The target is a DUF4275 family protein from Bacteroidota, or possibly one domain of it.

Target sequence: MFLDEKIDRLKRLFQPEDFKVPFTSGSQILKSIESEFIIRKDVSNSHNNLRWKYSNWFDNIKKKLLVKAIDLNRHSEWIDKLDVNTNYWMVIAYQSAPSMKHFVYDCKPNALLALHSISQDDFMIVDKKYCWFAYFRVDGQTQQAAIYRSGEKLTPFEP

Starting minibinder: MKRRSRDANSPDRRARRDRILRKIHRLIQLLLDGDLDEDQFPALAAEFRALIDEVMRLRREINRQ

All structures and binding changes described here are computed predictions, not measurements.

## Variant 1: L32W

Leu32, in the binder's first helix, packs against target Lys6 and Leu10. Compared with the starting design, L32W is predicted to bind worse. The model cannot place this variant with confidence, perhaps because the indole is too bulky for the site.

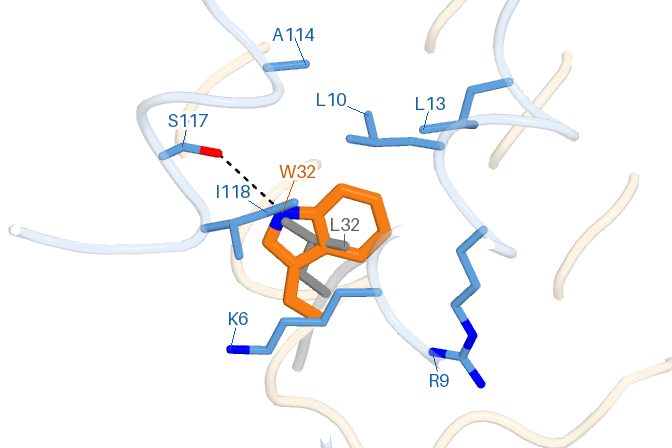
L32W near target Lys6, Arg9 and Leu10, with the old side chain gray, the new one orange and target residues blue. Each close-up shows one of several predicted models, with close polar atoms joined by dashes; only those that persist from model to model count as bonds in the text.

## Variant 2: L32D

Aspartate now replaces the same leucine beside target Lys6 and Leu10. L32D is expected to weaken binding. Again no reliable complex emerges, suggesting that nearby positive charges cannot compensate for losing leucine's nonpolar surface.

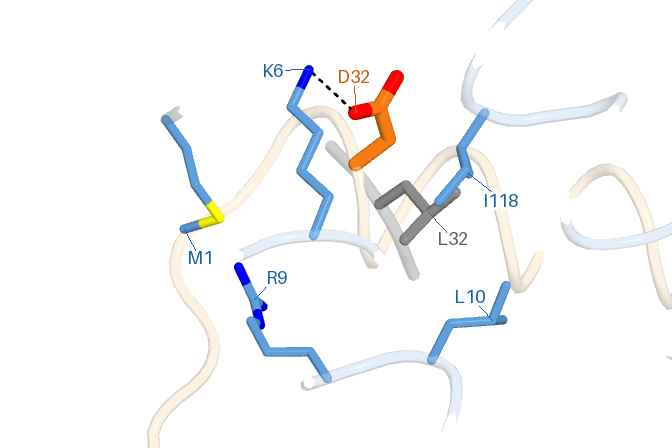
L32D with target Lys6, Arg9 and Leu10.

## Variant 3: R49I

Arg49, in the binder's second helix, hydrogen-bonds to the backbone of target Arg12. R49I is likely detrimental to binding. Its placement is uncertain, but an isoleucine side chain cannot donate that bond, which may explain the loss.

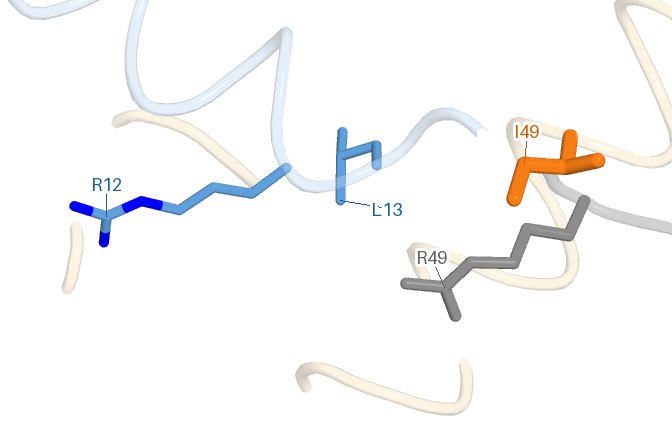
R49I with target Arg12 and Leu13.

## Variant 4: R49K

Lysine keeps the charge of binder Arg49 but changes the group that meets the target's Arg12 backbone. R49K is predicted to give the target a looser partner. Lys49 makes no lasting contact, although binder His25 gains packing on target Ser117. Donor geometry seems to matter more here than charge.

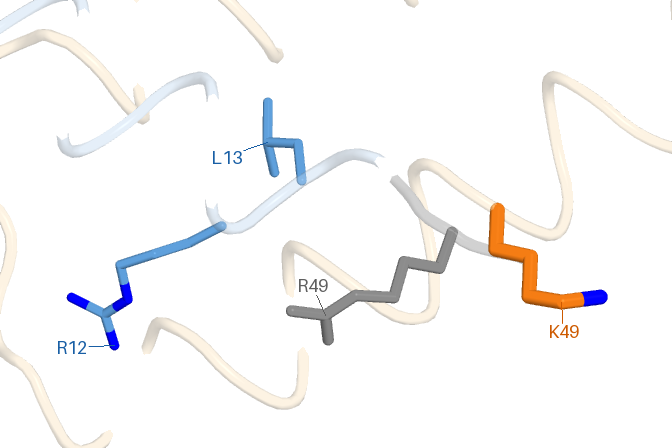
R49K with target Arg12 and Leu13.

## Variant 5: R17L, F41M and R49F

These mutations replace binder Arg17, which forms a salt bridge with target Asp80; Phe41, which packs on Arg9, Arg12 and Leu13; and the backbone-binding Arg49. Modeling suggests that the binder loses much of its affinity. No dependable arrangement is found, and the loss cannot be assigned to any one mutation.

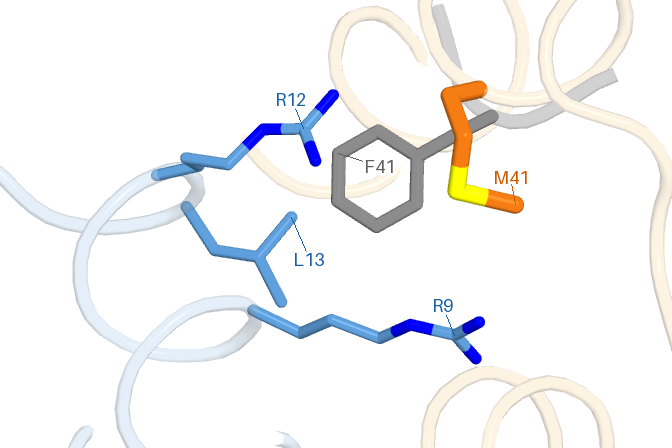
F41M with target Arg9, Arg12 and Leu13, the variant laid onto the earlier design's pose.

## Variant 6: F41D

Here binder Phe41 alone changes, where it rests on target Arg9, Arg12 and Leu13. Against the current lead, still the starting design, F41D is predicted to be worse. The docking is uncertain; a short carboxylate presumably cannot cover Leu13 as the ring does.

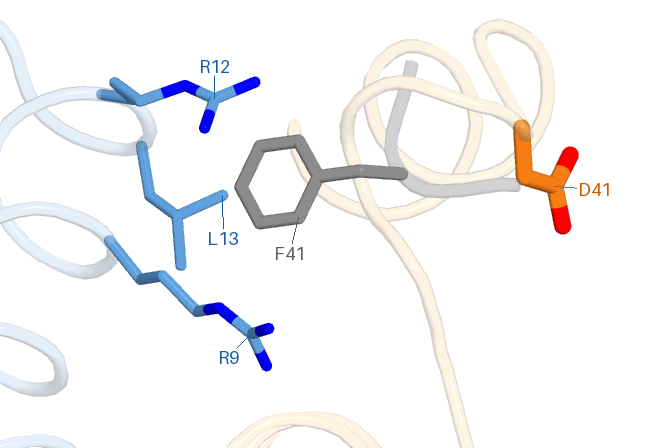
F41D with target Arg9, Arg12 and Leu13, the variant laid onto the earlier design's pose.

## Variant 7: D18Q

Asp18, in the binder's first helix, lies near the like charge of target Asp80. D18Q is expected to improve binding, and this variant becomes the current lead. Gln18 hydrogen-bonds to target Ser76, so the neutral amide probably both relieves repulsion and supplies a polar contact.

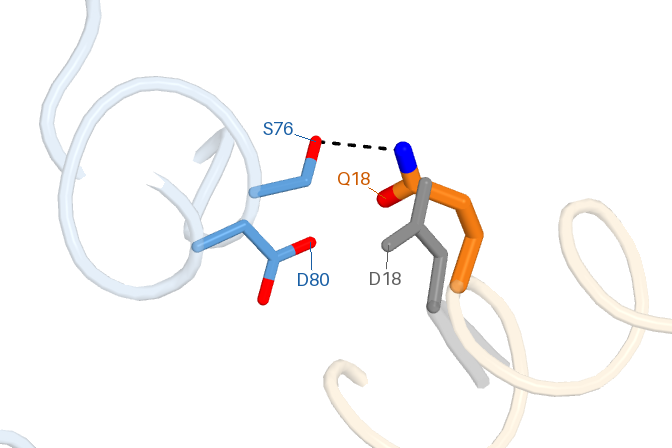
D18Q with target Ser76 and Asp80.

## Variant 8: D7E, R49H and R59G

Binder Asp7 sits in a loop without stable target contact, and Arg49 now bonds to the backbone of target Arg12 and Leu13. Arg59, in the second helix, forms a salt bridge with target Asp80, bonds to the Asp80 and Leu82 backbone, and packs on Asp80 and Val84. Together, the mutations are likely beneficial for binding, and all three are carried forward.

Glu7 remains uninvolved, and Gly59 only grazes Asp80. His49 keeps the Leu13 bond and packs on target Phe14, plausibly because imidazole combines a donor with a flat ring. Binder Leu31 gains packing on target Arg9, while Asp33 and Glu38 lose polar contacts with it. No single mutation can be credited.

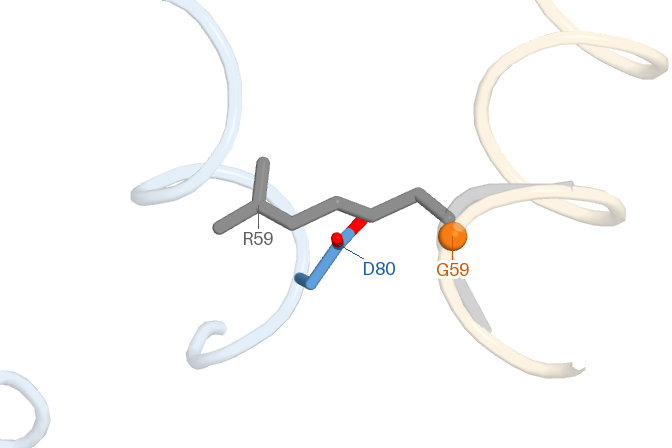
R59G with target Asp80, the old binder laid onto the new pose.

## Variant 9: L21M

Leu21, in the binder's first helix, packs on target Ser76 and Leu113. With L21M, the target is predicted to find a tighter partner, and the mutation is retained. Met21 packs on Leu113, while binder Arg14 gains packing on target Arg74 and Glu77 and a salt bridge to the latter. The flexible, unbranched methionine may let the helix settle more favorably.

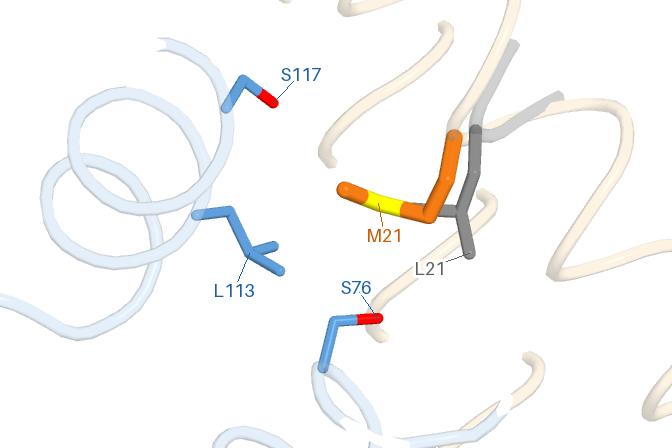
L21M with target Ser76, Leu113 and Ser117.

## Variant 10: L44A

Leu44, in the binder's second helix, only brushes target Leu13. Modeling suggests that L44A leaves affinity about the same, and the lead is unchanged. Ala44 has no persistent contact, implying that the leucine contributes little to the interface.

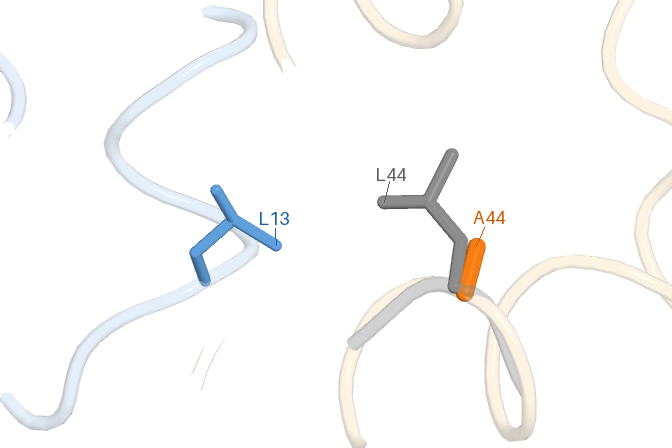
L44A with target Leu13.

## Variant 11: G59N

Binder Gly59 makes marginal contact with target Asp80. Relative to the current lead, G59N is predicted to be far worse. Asn59 only skims target Ile79 and Asp80, while binder Met21 gains contact with target His75 and binder Arg14 loses its packing on Arg74 and Glu77. The added side chain may shift the binder's seating.

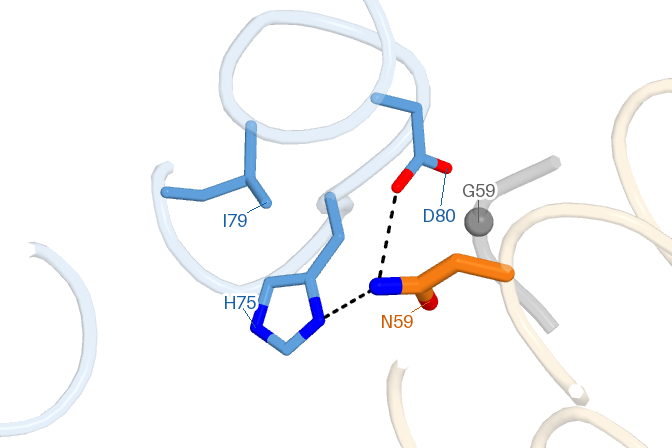
G59N with target His75, Ile79 and Asp80.

## Variant 12: M21R

Binder Met21 rests on target Leu113. M21R is expected to weaken binding sharply. Arg21 packs on target His75 instead, and binder Arg14 loses its salt bridge to Glu77. A charged group seems ill suited to the nonpolar surface that leucine and methionine both reach.

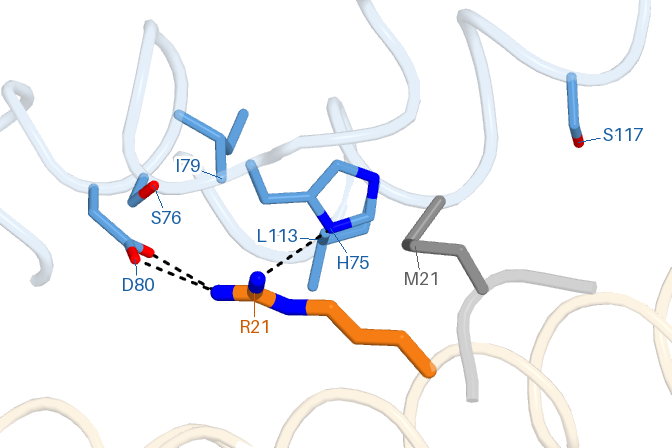
M21R with target His75, Ser76 and Leu113.

## Variant 13: I28L

Ile28, in the binder's first helix, packs on target Leu10 and Ala114. I28L is likely beneficial for binding and joins the lead. Leu28 packs on Ala114 and Ile118, and binder Leu32 takes up Leu10, although contacts with target Lys6, Arg9 and Arg12 are lost. Moving the branch outward probably improves the hydrophobic fit, and leucine also favors helices.

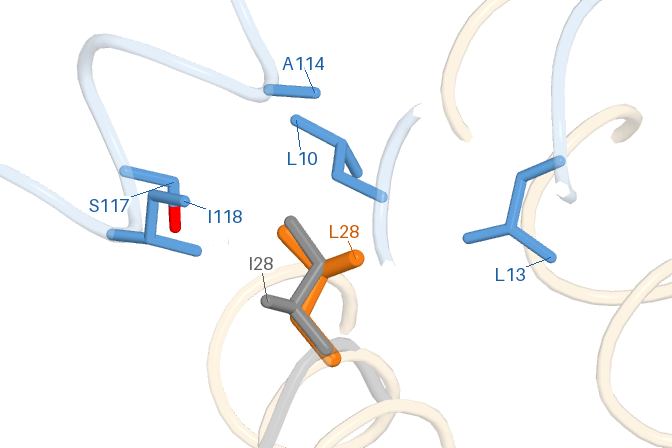
I28L with target Leu10, Ala114 and Ile118.

## Variant 14: F48R

Phe48, in the binder's second helix, packs on target Leu13, Phe14 and Ala114. F48R is predicted to make a far looser partner for the target. The model settles on no convincing complex, consistent with the cost of burying a charge among nonpolar residues.

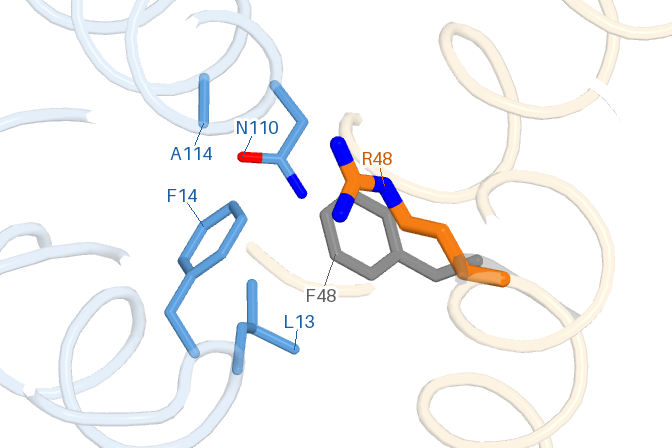
F48R with target Leu13, Phe14 and Ala114.

## Variant 15: G59Q

Glutamine replaces binder Gly59 at its slight contact with target Asp80. Modeling suggests a large loss of affinity upon G59Q. Gln59 packs on Asp80, but binder Arg14, His25 and Met56 lose contacts with target Glu77, Ser117 and Asn110, respectively. As with asparagine, the side chain may disturb the arrangement adopted since Arg59 was replaced.

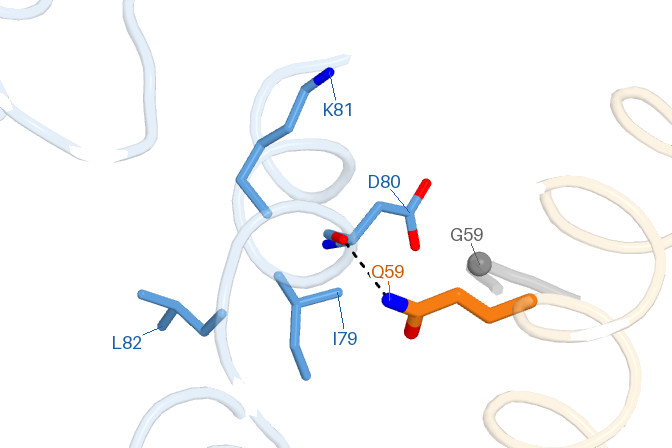
G59Q with target Ile79, Asp80 and Lys81.

## Variant 16: R17K

Binder Arg17 hydrogen-bonds to target Ser76, packs on Ser76 and Glu77, and forms a salt bridge with Asp80. Against the current lead, R17K is predicted to be far worse. Lys17 keeps the salt bridge and packs on target His75, but the Ser76 bonds disappear, as do the binder's Arg14 bridge to Glu77 and His25 bond to Ser117. The broader guanidinium seems necessary to engage serine and aspartate together.

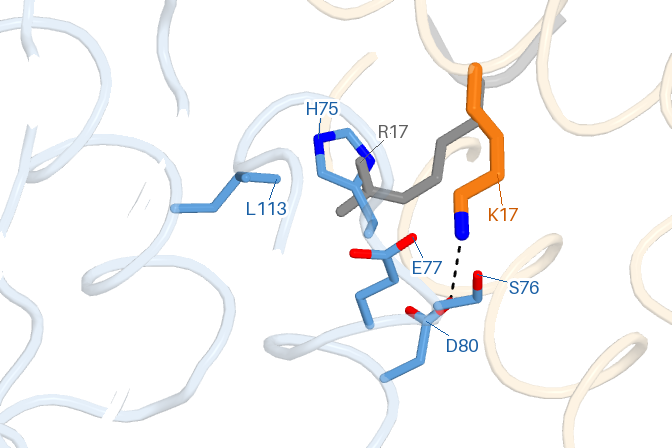
R17K with target His75, Ser76, Glu77 and Asp80.

## What the predictions favor

The best design is variant 13, carrying D7E, D18Q, L21M, I28L, R49H and R59G. It is predicted to bind far better than the starting design, with a confidently modeled interface.

Final sequence: MKRRSREANSPDRRARRQRIMRKIHRLLQLLLDGDLDEDQFPALAAEFHALIDEVMRLGREINRQ

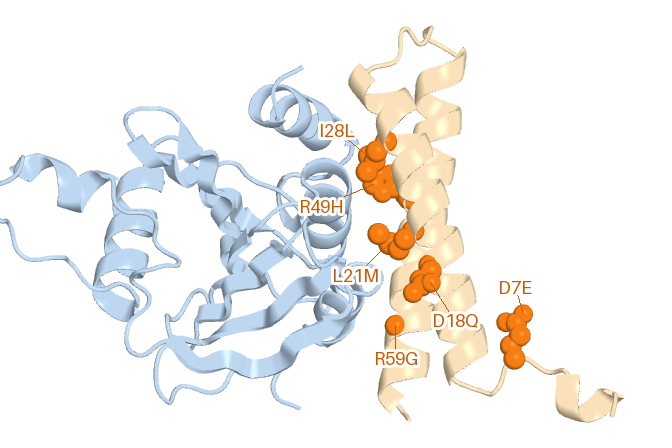
The final complex, with the target pale blue, the binder pale orange and side chains that differ from the start as orange spheres.

The predictions favor nonpolar coverage of target Leu10, Leu13, Phe14, Leu113, Ala114 and Ile118. On the binder, this means methionine at 21, leucine at 28 and 32, and phenylalanine at 41 and 48, supported by Leu31, Ile52 and Met56. Position 44 tolerates alanine.

Around this core, they favor binder Arg17 against target Ser76 and Asp80, accompanied by Arg14 against Glu77 and His25 against Ser117. Position 18 prefers glutamine to aspartate, although its Ser76 bond does not persist in the final model. Position 49 appears to need a donor that reaches the target backbone, such as arginine or histidine, and glycine suits 59 in the final arrangement.

The changes to avoid are charges at 21, 32, 41 or 48, tryptophan at 32, isoleucine at 49, asparagine or glutamine at 59, and lysine as a substitute for arginine at 17 or 49.